The binding site on this bacterial Fido domain-containing protein mixes greasy helical surface with loops bearing charged, hydroxyl and aromatic groups. A nanobody must cover the hydrocarbon closely while giving partners to any polar groups it takes out of water.

Target: MYSKLCEQESIRFPLYEKQRKAIDAVVKTVEGSWFGVTRFSASEEKAVAYLCFIIKDHPVTDGNKRLALLWFKIYCEVFELRPQEPEYGYDALAVGIEKTKLEMDSLLEAVKLILFGKVDMYT

Starting nanobody: QVQLVESGGGLVQPGGSLRLSCVDSRSISSYILLNWYRQAPGKERELVAALFGDVPIGYADSVKGRFTISRDNAKNTVYLQMRDLKPEDTAVYYCNLLDLRTGERTPWGQGTQVTVSS

Modelled complex:
Amino acid sequence: MYSKLCEQESIRFPLYEKQRKAIDAVVKTVEGSWFGVTRFSASEEKAVAYLCFIIKDHPVTDGNKRLALLWFKIYCEVFELRPQEPEYGYDALAVGIEKTKLEMDSLLEAVKLILFGKVDMYT
Amino acid sequence: QVQLVESGGGLVQPGGSLRLSCVDSRSISSYILLNWYRQAPGKERELVAALFGDVPIGYADSVKGRFTISRDNAKNTVYLQMRDLKPEDTAVYYCNLLDLRTGERTPWGQGTQVTVSS
């Protein structure tokens, strides 16, 4: 599923085996379910989850912020999402995501609010 | 109803320092994007500094190295520390905050005047 998404997005990263495994783990976290309940069901939630998890989990040695932003952009294009431009730009937001001490659930909610505004959390 | 009050402005000579405050009557802990703006006479309001959660994420090029944004949740206050002030910094300064809980930005306040003249 997630490998197919990478191919469909035309994402071509020079990935080493270790980095591939780490990215696969991020994809499983974002796309996975537990007892039939998915953690991220809406496309906006998934797009934000990829952005935050790639930056925080640091799956590649270098360029995780660039990778996360590229993945987010392609994901939004494929799923026809219309994110709002962050006022100080995507690069500044990515630095904020990387460095903030916000817990992951709060971080995901904050980034979703910044990029998509108020989104119905459970419908 | 949110009530933000900007203060700490004044008249200062070039090279001087000021510390602006933006105080909320309520807790600021739910604000996730905390920004300072300024508007000089005859100009559009411009973003000066931005704080994401606990992280300063950007400054306008004209103020880099001179201005520092911060927050103190215990005092319900957002700060803009301004150093090495220049005549070009003369403006009314405003804060504007994004509330994670409501998804809305605060209304614009009256601002605080900063005047830098020799």

Every structure here, and every gain, loss or tie, comes from computation rather than measurement. Residues are numbered sequentially along each chain, not by an antibody scheme. Each design changes one nanobody residue in the reference, the best design so far.

## Position 55

Does Val55Tyr enhance predicted affinity over the reference? No, it diminishes it. Val55, in CDR2, lies against the target's Gly96, Lys99 and Thr100. The tyrosine design has no reliable placement, so its contacts are unknown, but a long aromatic side chain may be too much for this spot. Valine stays.

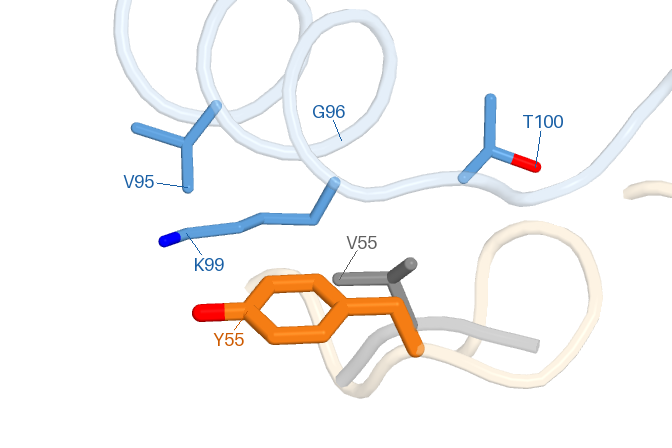
Val55Tyr beside target Val95, Gly96, Lys99 and Thr100, with the old side chain gray, the new one orange and target residues blue, as in all close-ups. Only one of the repeated predictions is pictured each time, with dashes for its possible hydrogen bonds; the text goes by what most predictions agree on, which may be fewer bonds.

## Position 58

Would you expect Gly58His to destabilise the modelled complex? No, it is predicted to stabilise it. Gly58 in CDR2 only grazes the target's Tyr88, whereas histidine rests against it, and the nanobody's Leu33 and Ile57 join in. Ala50 loosens its contact with that ring, and the target's Glu87 loses a hydrogen bond from Asn35 and a salt bridge from Arg105. Covering the tyrosine seems to outweigh these losses. This design becomes the reference.

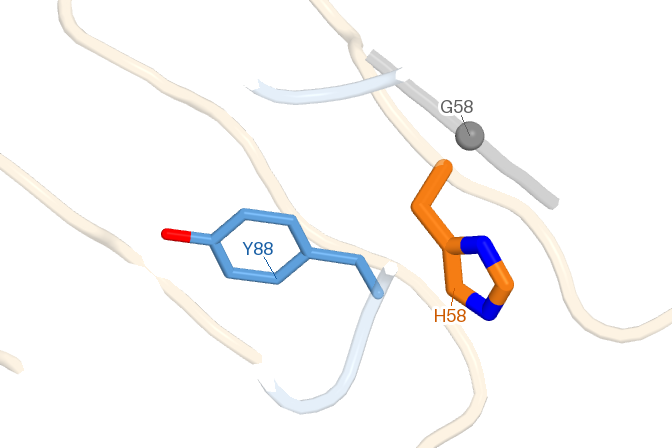
Gly58His beside target Tyr88.

## Position 100

Is the Leu100Tyr design a weaker or stronger partner in the prediction? Much weaker. Leu100, in CDR3, lies on the target's helical Glu109 and Ala110. With tyrosine, no dependable pose emerges; its longer, rigid ring may not settle where leucine does. Leucine is kept.

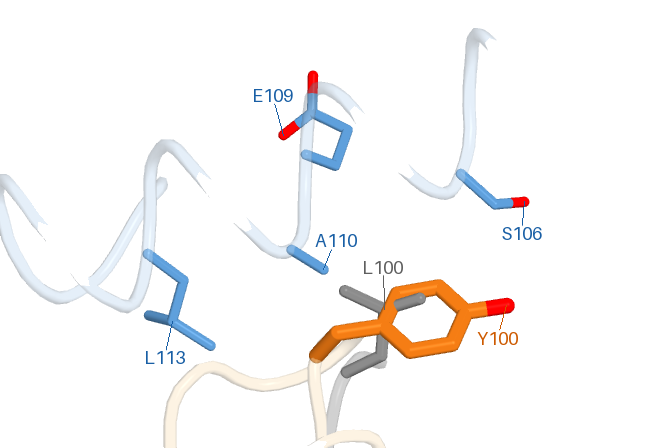
Leu100Tyr with target Ser106, Glu109, Ala110 and Leu113.

## Position 57

Does Ile57Tyr raise computed affinity? No, it lowers it sharply. Ile57 in CDR2 spans the target's Tyr88 and Ala92, a good match for a compact hydrocarbon. Tyrosine leaves the binding mode uncertain, possibly because it crowds that space. The change is dropped.

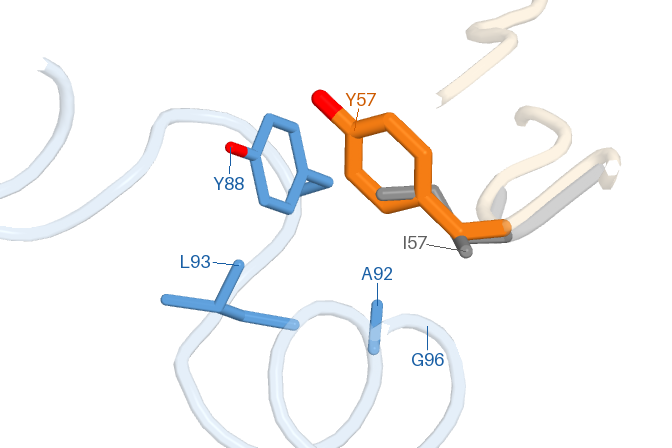
Ile57Tyr, laid onto the reference pose, with target Tyr88, Ala92, Leu93 and Gly96.

## Position 57 again

Should Ile57Pro destabilise the modelled complex? Yes, severely, and again no trustworthy pose results. Proline is compact, so excess bulk cannot be the whole story here. It probably lacks isoleucine's reach toward target Tyr88 and Ala92, and it also restricts the backbone and removes an amide hydrogen. Isoleucine remains.

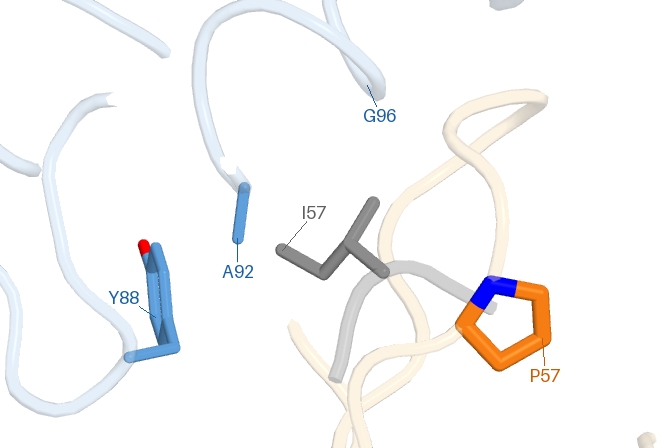
Ile57Pro, laid onto the reference pose, with target Tyr88, Ala92 and Gly96.

## Position 98

Does Leu98Ile make a weaker or stronger predicted partner? A far weaker one. Leu98 in CDR3 meets the target's Leu113, while the isoleucine design cannot be placed with confidence. The two side chains are isomers, which suggests that shape matters: isoleucine branches nearer the backbone. The reference stands.

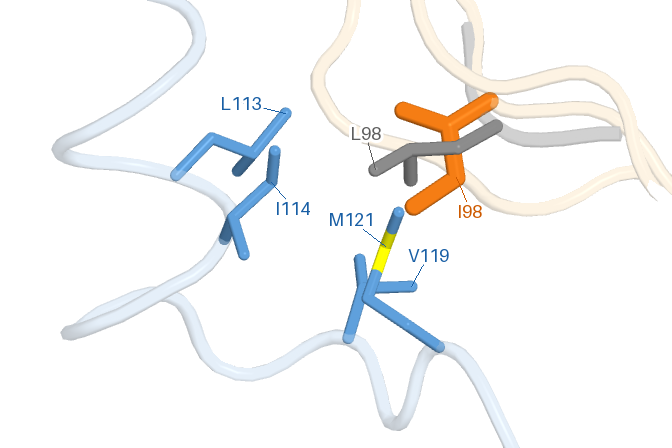
Leu98Ile with target Leu113, Ile114, Val119 and Met121.

## Position 99

Is predicted affinity enhanced by Asp99Ser? Yes, it is. Both residues at this CDR3 position merely brush the target's Leu113, so direct contact does not explain the gain. The nanobody's Thr102 gains a backbone hydrogen bond to target Lys118, and removing a charge may let the loop settle differently. Ser99 is carried forward.

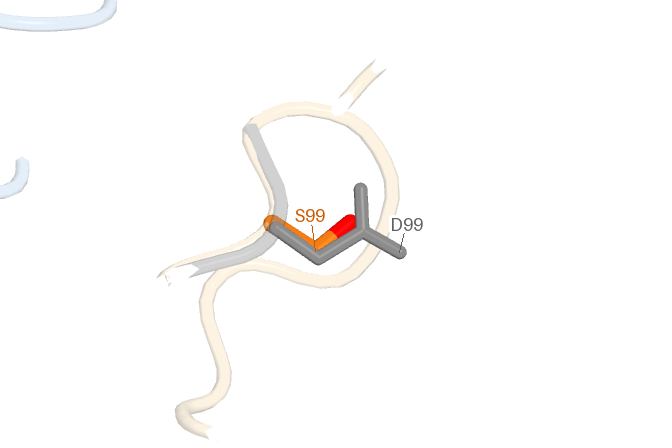
Asp99Ser, with no target residue near enough to be drawn.

## Position 50

Would Ala50Ser be expected to destabilise the complex? No, the computed complex is more stable. Serine adds a hydroxyl to this CDR2 position but, like alanine, hardly reaches the target's Tyr88. The contacts offer no explanation. Ser50 joins the reference.

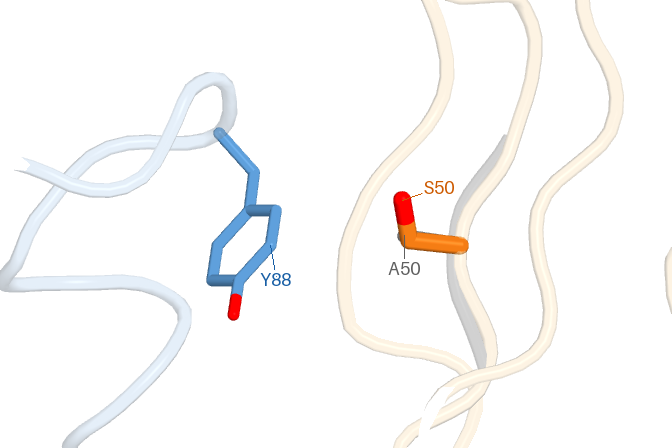
Ala50Ser near target Tyr88.

## Position 52

Is Phe52Trp predicted to give a weaker or stronger partner? Weaker, by a wide margin. Phe52 in CDR2 nestles among the target's Leu93, Gly96, Thr100, Leu102, Leu107, Ala110 and Ile114, a largely nonpolar pocket. Tryptophan yields no convincing pose, plausibly because its double ring exceeds the room available. Phenylalanine is retained.

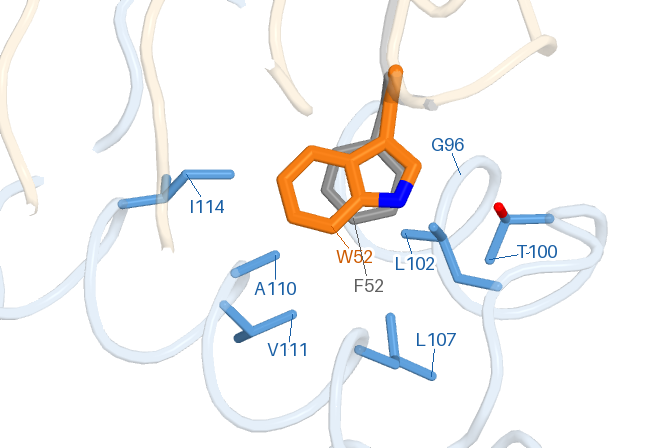
Phe52Trp, laid onto the reference pose, with target Gly96, Thr100, Leu102, Leu107, Ala110, Val111 and Ile114.

## Returning to position 57

Does Ile57Met improve modelled affinity? No, it reduces it. Methionine keeps contact with target Tyr88 but trades Ala92 for Gly96. The nanobody's Phe52 loses target Leu93, and its Ile32 shifts from target Ile114 to Leu102. Taken with tyrosine and proline, this suggests that isoleucine's branched shape matters beyond its greasiness. Ile57 stays.

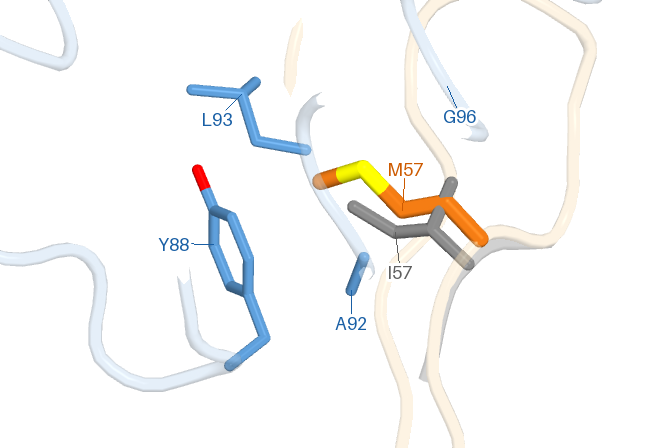
Ile57Met with target Tyr88, Ala92, Leu93 and Gly96.

## Position 53

Would you expect Gly53Asp to destabilise the modelled complex? No, it is predicted to stabilise it. Gly53 in CDR2 makes no lasting contact. Aspartate hydrogen-bonds to the target's Thr100 and leans on Leu102, while the nanobody's Ile32 moves from target Ile114 to Leu102. That same shift accompanied Ile57Met, so aspartate's own contacts with the polar loop are the likelier source of the gain. This is the new reference.

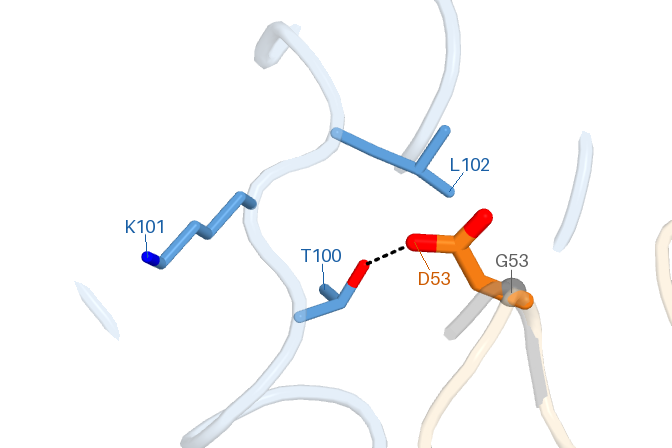
Gly53Asp with target Thr100, Lys101 and Leu102.

## Position 98 again

Is the Leu98Phe design computed to bind more weakly or more strongly? Far more weakly. Phenylalanine keeps leucine's contact with target Leu113 and adds Ile114, but the nanobody's Phe52 loses target Ala110 and its Val55 loses target Thr100. The ring may unseat CDR2. Since isoleucine also fares badly, the position seems to need leucine's particular shape, and Leu98 is kept.

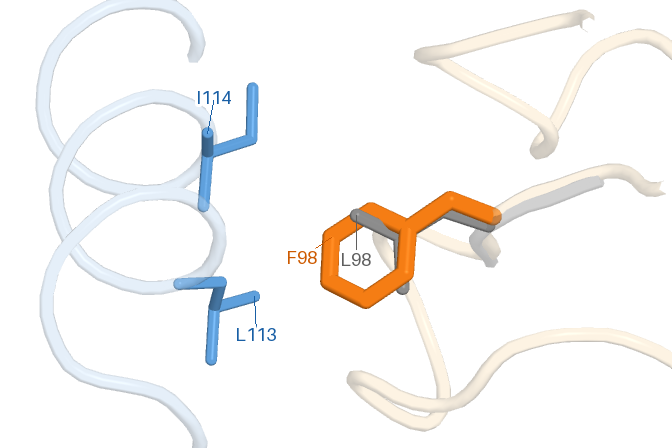
Leu98Phe with target Leu113 and Ile114.

## Position 52 again

Does Phe52Leu enhance predicted affinity? No, it diminishes it. Of the pocket that phenylalanine fills, leucine holds only target Gly96. The nanobody's Asp53 loses its hydrogen bond to target Thr100, and Leu98 comes off target Leu113. New contacts, from Leu33 to target Ile114 and Leu100 to target Ser106, apparently cannot compensate. Leucine seems too small where tryptophan seems too large, and Phe52 remains.

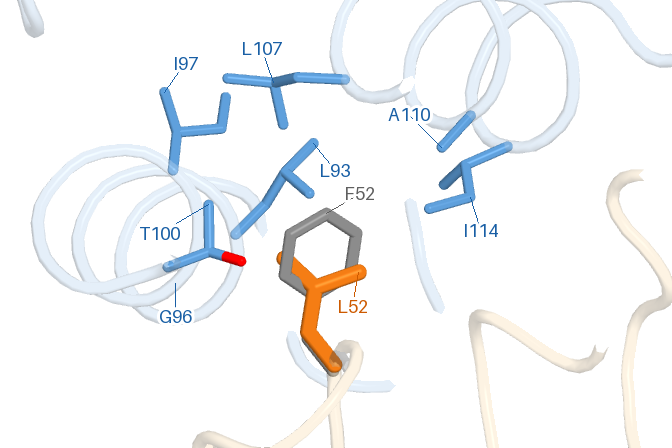
Phe52Leu with target Leu93, Gly96, Ile97, Thr100, Leu107, Ala110 and Ile114.

## Position 103

Should Gly103Ser destabilise the complex in the model? No, predicted stability is about the same. Glycine at this CDR3 position skims the target's Leu113 and serine lies against it, but a small polar side chain probably gains little from touching hydrocarbon. The change is not adopted.

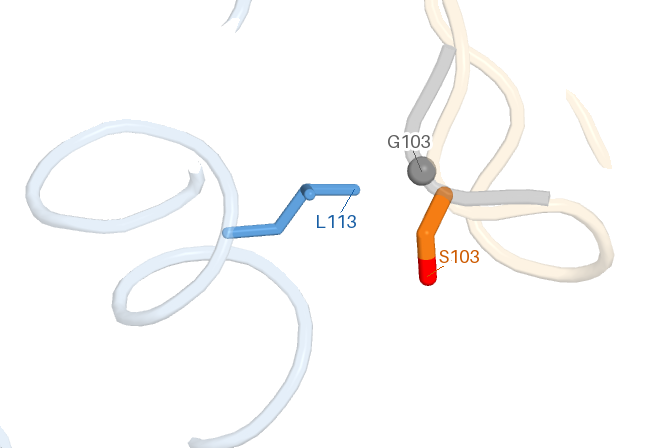
Gly103Ser beside target Leu113.

## Position 33

Is the Leu33Phe design a weaker or stronger predicted partner? Much weaker. Leu33 in CDR1 contacts the target's Tyr88; phenylalanine preserves this and also reaches Ile114. The contacts alone do not explain the drop, though the larger ring could strain the fit. Leucine stays.

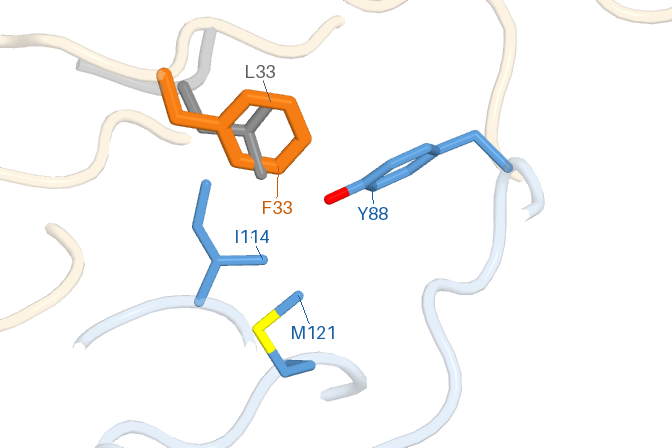
Leu33Phe with target Tyr88, Ile114 and Met121.

## What this target wants

The best design carries Ala50Ser, Gly53Asp, Gly58His and Asp99Ser. It is predicted to bind far better than the starting nanobody, with a confidently modelled interface.

Final nanobody: QVQLVESGGGLVQPGGSLRLSCVDSRSISSYILLNWYRQAPGKERELVASLFDDVPIHYADSVKGRFTISRDNAKNTVYLQMRDLKPEDTAVYYCNLLSLRTGERTPWGQGTQVTVSS

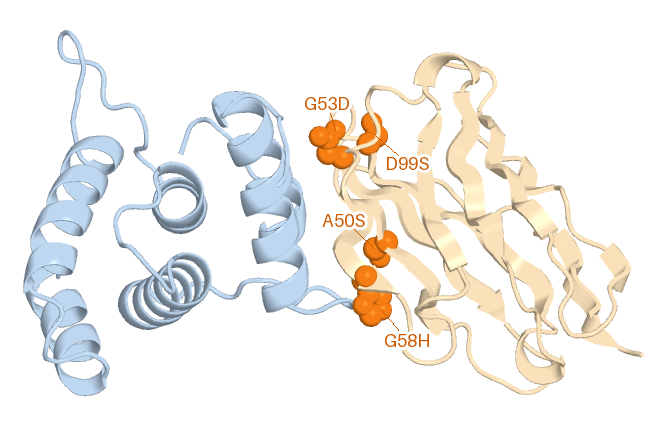
The final complex, with the target pale blue, the nanobody pale orange and side chains that differ from the start as orange spheres.

The predictions favor phenylalanine at nanobody position 52, filling the pocket between the target's helices. They favor surrounding target Tyr88 with Leu33, Leu47, Ile57 and His58, while framework Tyr37 hydrogen-bonds to target Glu87. Near target Thr100, they favor a compact Val55 and a hydrogen-bond acceptor, Asp53. Leucines at 98 and 100 cover the target helix bearing Glu109, Ala110 and Leu113, and Ile32 touches target Leu102 and Ala110. Serines at 50 and 99 help for less clear reasons.

They disfavor larger aromatics at 33, 52, 55, 57, 98 and 100, and even reshaping the nonpolar side chains at 52, 57 and 98. An added contact does not ensure a gain. The modelled improvements come from positions that scarcely touch the target or only rim the interface, with the well-fitted hydrophobic residues left in place.